The target is the propanediol utilization protein PduA from Bacillota.

Target sequence: MQALGFIETRSLTASIEASDVMTKTADVWVVGTEKIGSGLVNVVIQGDVDAVTAAVKAGEAVAKEIGEVYAVNVIPRPHDDIAKILPSI

Starting nanobody sequence: EVQLVESGGGLVQPGGSLRLSCAASGFSDYFLLSIHWVRRAPGKGEELVARILVHDASTYYADSVKGRFTISADISKNTAYLQMNSLRVEDTAVYYCARDIVGYDSSGNWKLTLHWGQGTLVTVSS

Co-folded model of the target and the binder:
Amino acid sequence: MQALGFIETRSLTASIEASDVMTKTADVWVVGTEKIGSGLVNVVIQGDVDAVTAAVKAGEAVAKEIGEVYAVNVIPRPHDDIAKILPSI
Amino acid sequence: EVQLVESGGGLVQPGGSLRLSCAASGFSDYFLLSIHWVRRAPGKGEELVARILVHDASTYYADSVKGRFTISADISKNTAYLQMNSLRVEDTAVYYCARDIVGYDSSGNWKLTLHWGQGTLVTVSS
Repeated sequence: MQALGFIETRSLTASIEASDVMTKTADVWVVGTEKIGSGLVNVVIQGDVDAVTAAVKAGEAVAKEIGEVYAVNVIPRPHDDIAKILPSI
Repeated sequence: EVQLVESGGGLVQPGGSLRLSCAASGFSDYFLLSIHWVRRAPGKGEELVARILVHDASTYYADSVKGRFTISADISKNTAYLQMNSLRVEDTAVYYCARDIVGYDSSGNWKLTLHWGQGTLVTVSS
């Protein structure tokens, strides 16, 4: 049921602002934030697909004003996709 | 139990090529979000070299390696690669692979986790 959304930014500041905006915009919550080097930061959220979609749009908008946004996506039914992908070791 | 094992490093002359591999094992019940190669040269901080997003295969490359390095993945073999061409002395570093994954914890909640390999040394020297 829960959808995933993610934003990848070039700036820790942009990722923090995006996270704040996303959680204030819709009924979503942060799954995690990971720094992957050279300033790139991934933020992943979860919630209903409509909430995640709205949140990611708002978060992307604010992140773009602060820094570079490298990727955004919404995965509406990752449970089905995860189960089909993940049995590999 | 969860392992990422890098291989393919070594000594190579400037202008040469190497292909790094990153084999994963022990992962189950997860969504693989992205695969990264990060390098750390002596006395320097870490630099993200390349990243591939699994869902659409989109890539990112550091400006210092763009056009020379290519990241790829074979999901069916649970292995990622970094093809390094036209190597320069500046590329000397320990290269690490990393994976962002989303899995379920024991309470059924999703967890985002970053996993790292042990690193493989690449030395570019004449």

All structures here are computed, and every effect on binding is a prediction drawn from them rather than a measurement.

## Mutant 1: F31I

F31I, in CDR1, is predicted to bind better than the starting design. The phenylalanine lies against target I75, I82 and I85, whereas the isoleucine keeps I82 and meets P78. Binder V54 also gains contact with target L86. A compact, branched side chain may fit this nonpolar patch better than a ring. This mutant becomes the current lead.

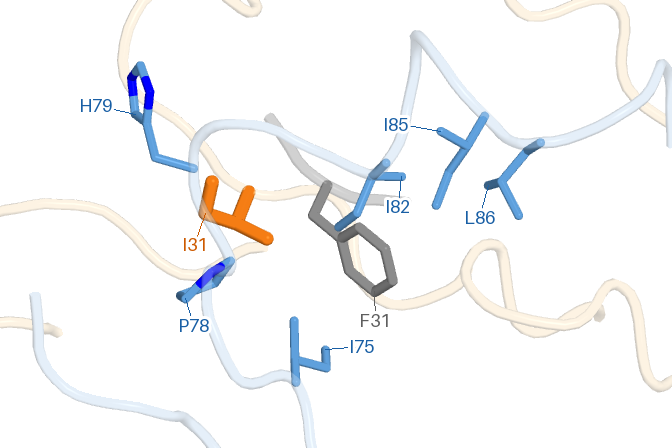
F31I near target I75, P78, I82 and I85, with the old side chain gray, the new one orange and target residues blue. Each close-up shows one of several predicted models, with close polar atoms joined by dashes; the text follows the consensus of the predictions, so the two can differ.

## Mutant 2: I31F/L114V

With I31F/L114V, the modelled interface deteriorates. In the current lead, I31 touches target P78 and I82, and CDR3 L114 rests against target E34. The mutant cannot be placed reliably on PduA. Undoing the previous swap probably costs something, and valine may be too short to reach E34, but its share is unclear.

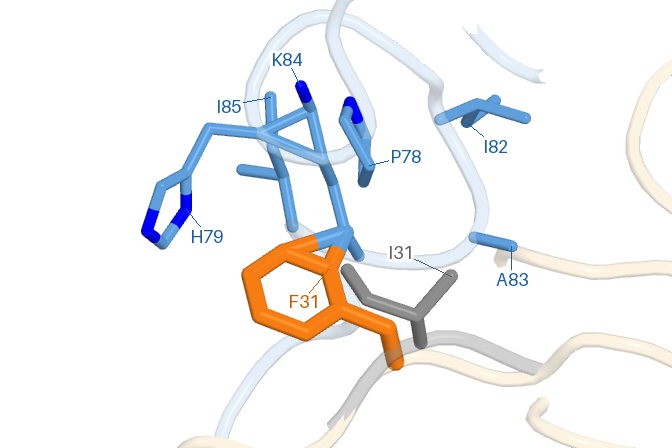
I31F beside target P78, H79, I82 and I85.

## Mutant 3: N109G

The CDR3 swap N109G leaves predicted binding essentially unchanged. Neither residue makes lasting contact with PduA. Elsewhere, binder Y104 and W110 pick up target H79 while binder V54 loses target L86, shifts that may offset each other. The current lead keeps N109.

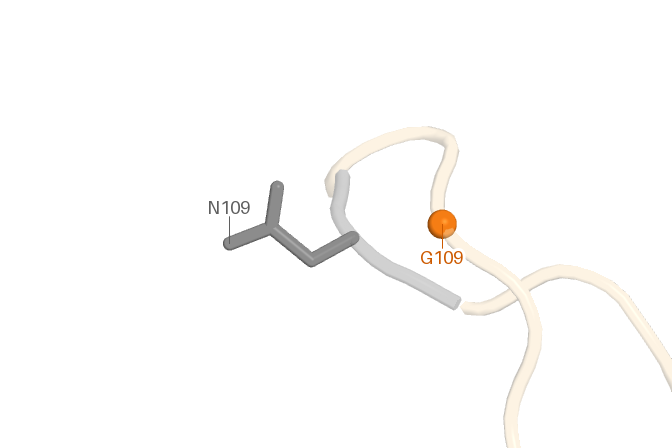
N109G, with no target residue close enough to draw.

## Mutant 4: V54T

V54T, in CDR2, is computed to be neutral and is not kept. Valine touches target L86, while threonine touches target I89. The two side chains are similarly sized and branched, which may explain why a hydroxyl is tolerated beside these nonpolar residues.

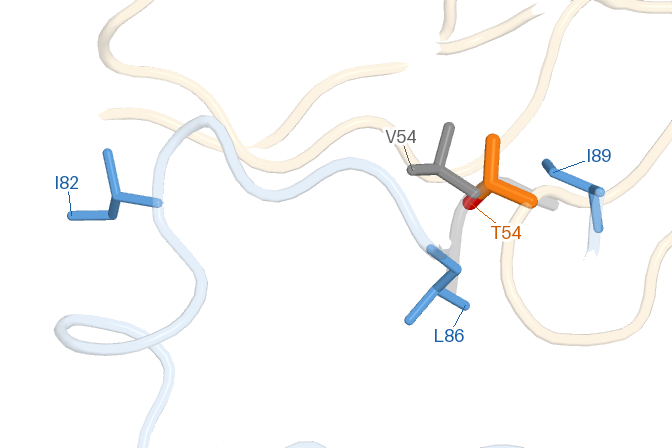
V54T near target I82, L86 and I89.

## Mutant 5: I52V/L112D

I52V/L112D is predicted to destabilize the complex. In the current lead, CDR2 I52 touches target I89, and CDR3 L112 lies across target strand residues G32, T33, E34 and V44. No dependable binding geometry emerges for the mutant. Aspartate would replace nonpolar cover with a negative charge near E34, making it the likelier culprit, although neither swap is tested alone.

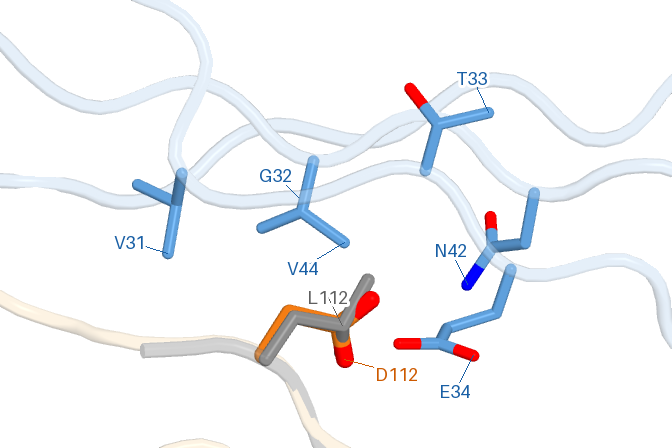
L112D beside target G32, T33, E34 and V44.

## Mutant 6: R51S

The modelled interaction gets much weaker with R51S. This CDR2 arginine forms a salt bridge with target E8, and serine has neither the charge nor the reach to replace it. The mutant's placement becomes uncertain, suggesting that the ion pair anchors the nanobody.

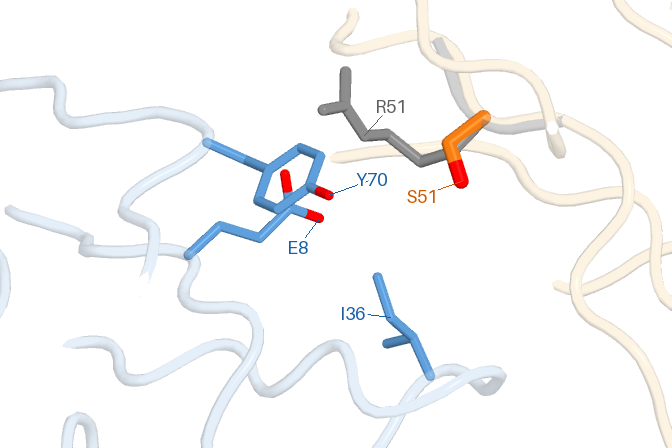
R51S laid onto the current lead's pose, near target E8, I36 and Y70.

## Mutant 7: L33F

L33F, in CDR1, is computed to be unfavorable. The leucine only grazes target N42, V44 and I75, yet enlarging it leaves the complex without a well-defined arrangement. Light contact need not mean spare room, and a rigid ring may fit poorly against these strands.

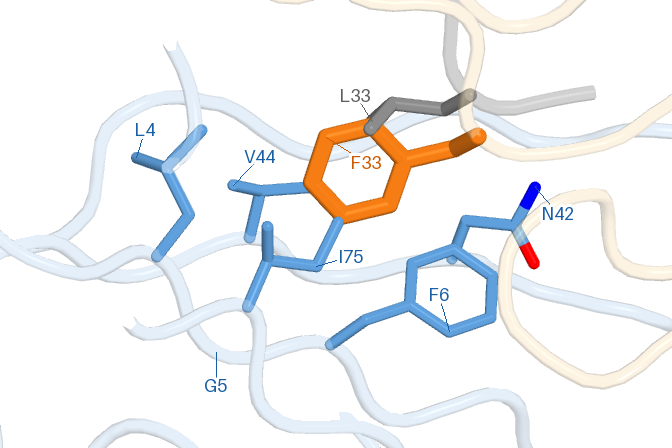
L33F among target F6, N42, V44 and I75.

## Mutant 8: W110S/L112I

The CDR3 pair W110S/L112I is predicted to bind worse. Before the swaps, W110 covers target V31 and Q46, and L112 spans target G32 to E34 and V44. The new contacts cannot be assigned reliably. Serine gives up a broad aromatic surface and isoleucine branches closer to the backbone, so either could spoil the fit.

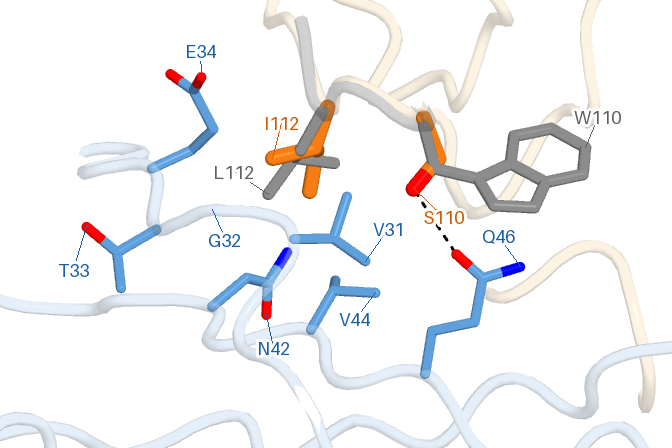
W110S/L112I near target V31, E34, V44 and Q46.

## Mutant 9: L33I/I52Y

Combining swaps as L33I/I52Y makes the modelled interface deteriorate. In the current lead, L33 brushes target N42, V44 and I75, while I52 meets target I89. The mutant settles into no trustworthy orientation. Tyrosine may be too bulky for position 52, though the altered branching at 33 could also contribute.

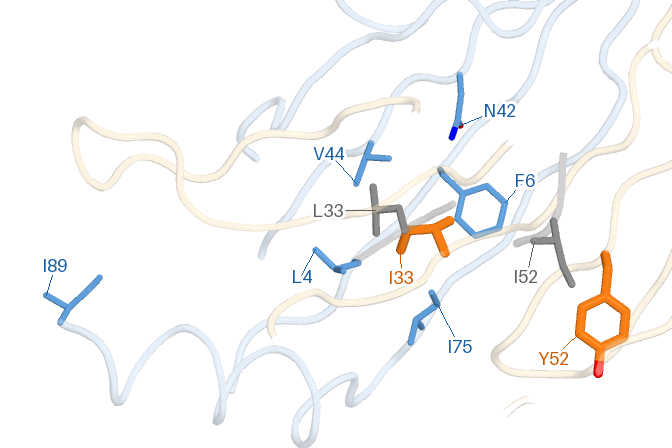
L33I/I52Y near target N42, V44, I75 and I89.

## Mutant 10: D100H

D100H, in CDR3, is predicted to destabilize the complex. The aspartate hydrogen-bonds to target N42 but also sits against target E34, a like charge. Removing that repulsion is apparently not enough, perhaps because histidine's ring fits badly or loses the hydrogen bond. The mutant's structure is too uncertain to tell.

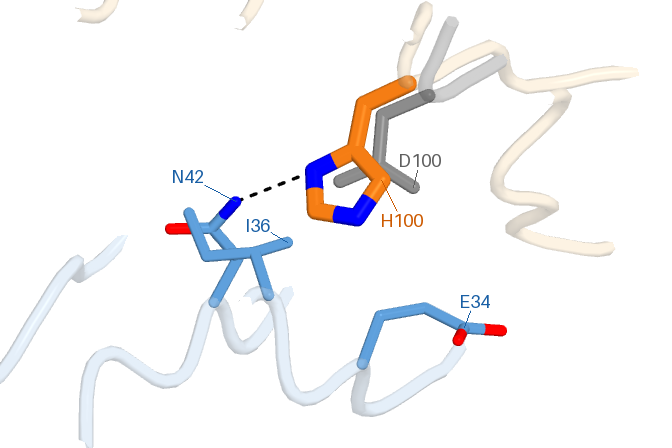
D100H beside target E34, I36 and N42.

## Mutant 11: I52N/K111R

With I52N/K111R, the modelled interaction gets weaker. Asparagine loses the contact that I52 makes with target I89, while CDR3 position 111 skims target V31 as either lysine or arginine. Binder V54 and H55 also lose target L86 and N73, respectively, and binder D100 loses its hydrogen bond to target N42. A polar residue at 52 may unsettle CDR2, though that swap is not isolated.

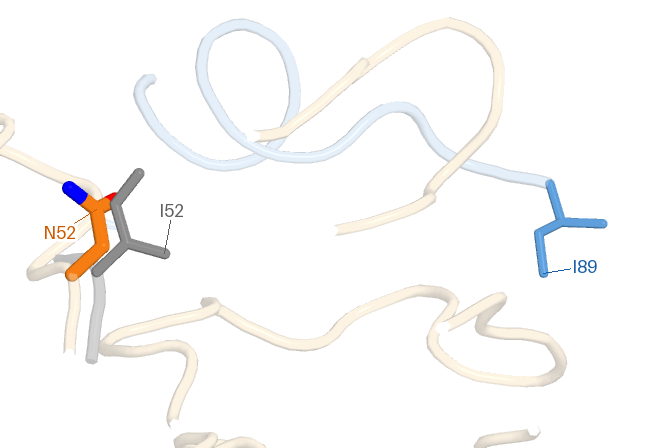
I52N beside target I89.

## Mutant 12: V54S/H55Y

V54S/H55Y is predicted to bind about as well as the current lead, which stays in place. In CDR2, position 54 trades target L86 for I89, and tyrosine keeps histidine's contact with target N73. The binder's framework I75 also reaches target S88. As with threonine, a small polar residue seems acceptable at 54.

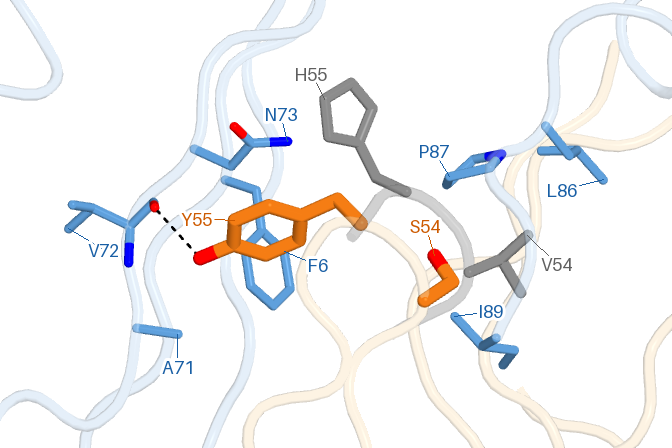
V54S/H55Y near target N73, L86 and I89.

## Mutant 13: D29W

D29W, in CDR1, is computed to be strongly unfavorable. The aspartate has no persistent target contact and the mutant has no reliable placement, so contacts do not explain the loss. A large aromatic residue might distort the loop that presents binder I31 and L33.

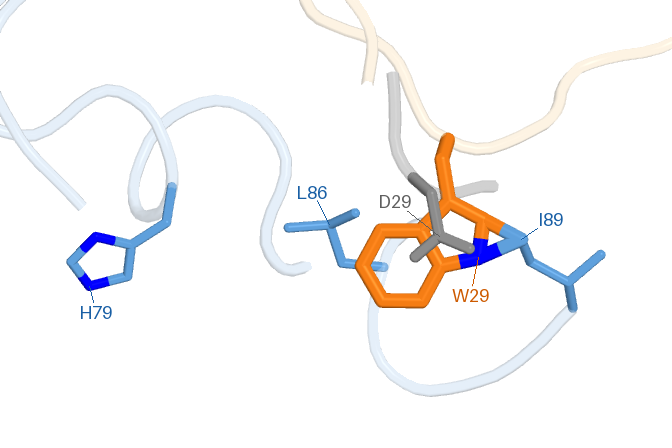
D29W with target H79, L86 and I89.

## Mutant 14: H55I

The modelled interface improves with H55I. Histidine touches target N73, and isoleucine keeps that contact while adding target I75, plausibly a good partner for a nonpolar side chain. Binder Y104 now rests against target H79 and hydrogen-bonds to it, and the binder's own I75 meets target P87, although binder V54 loses target L86. The current lead becomes F31I/H55I.

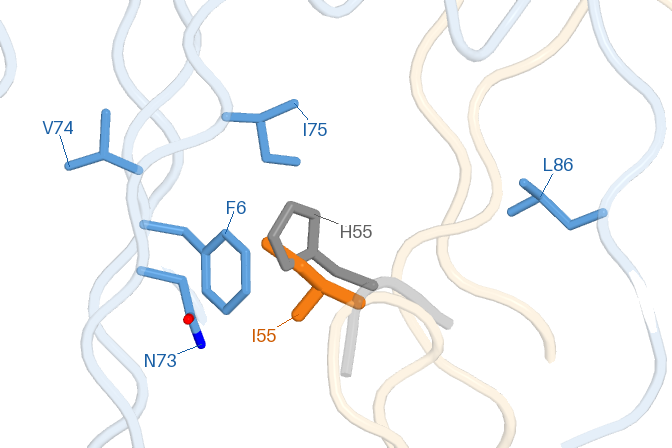
H55I beside target F6, N73 and I75.

## Mutant 15: L33I/V54I

L33I/V54I makes no appreciable difference to the modelled interaction and is not carried forward. Position 33 exchanges several glancing contacts for a firmer one with target F6, and position 54 moves from target I89 to L86. Binder V102 and W110 gain target V31 and Q2, respectively. However, binder A73 loses a backbone hydrogen bond to target I89, and binder I75 loses target P87. The gains and losses appear to balance.

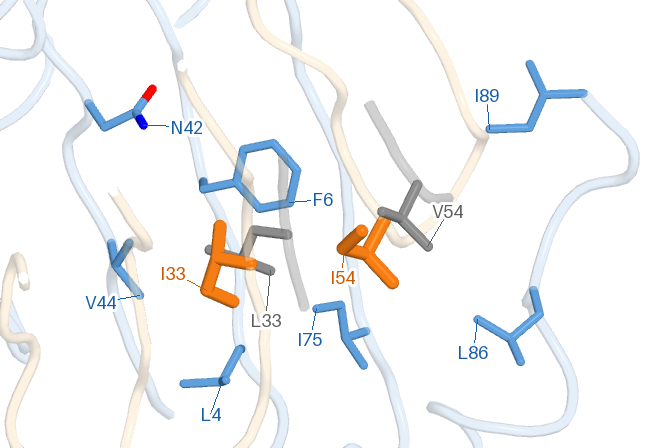
L33I/V54I near target F6, V44, L86 and I89.

## Mutant 16: I55Y/D100L

I55Y/D100L is predicted to stabilize the complex and becomes the current lead. Tyrosine retains target I75 but gives up N73, which now hydrogen-bonds to binder D56. Leucine lies against target E34 and N42, shedding both aspartate's hydrogen bond and its like-charge pairing. Binder W110 gains target Q2, while binder Y104 keeps only its hydrogen bond to target H79. Replacing repulsion with nonpolar contact is a plausible source of the gain, but neither swap can be credited alone.

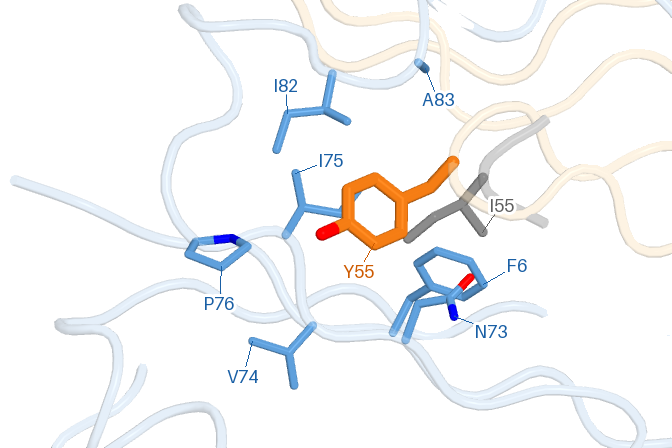
I55Y near target F6, N73, I75 and I82.

## The resulting design

The best design overall carries F31I/H55Y/D100L relative to the start and is predicted to bind far better, with a confidently modelled interface.

Final sequence: EVQLVESGGGLVQPGGSLRLSCAASGFSDYILLSIHWVRRAPGKGEELVARILVYDASTYYADSVKGRFTISADISKNTAYLQMNSLRVEDTAVYYCARLIVGYDSSGNWKLTLHWGQGTLVTVSS

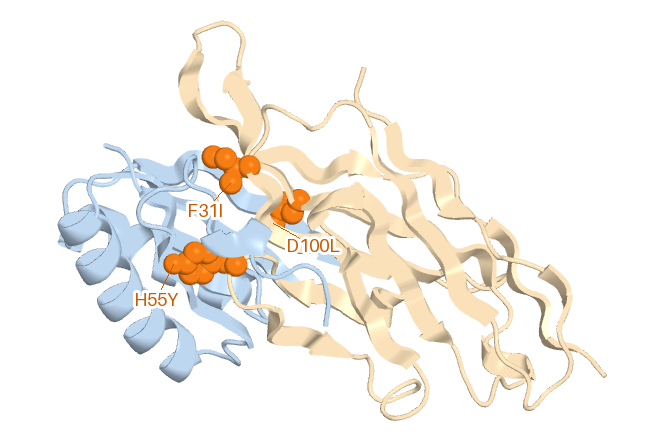
The whole final complex, with the target pale blue, the binder pale orange and side chains that differ from the start as orange spheres.

## What PduA wants from a binder

The predictions favor broad nonpolar contact anchored by a salt bridge from binder R51 to target E8. On the binder, they prefer isoleucine to phenylalanine at 31, near target P78, and aliphatic residues at 33 and 52. Isoleucine at 55, or tyrosine together with leucine at 100, suits target I75, and that leucine gives target E34 an uncharged neighbor. Binder W110, L112 and L114 cover the target strand from V31 to E34 and appear worth keeping, though they are changed only in paired swaps. Binder H36, L48 and Y60 add contacts around target I36, S38 and R10 but remain untested.

Binder positions 54 and 109 tolerate the swaps tried, without predicted gain. The models disfavor losing R51 and placing tryptophan at 29, phenylalanine at 33 or histidine at 100. With less certainty, the paired swaps also argue against asparagine or tyrosine at 52, a small residue at 110 and a negative charge at 112.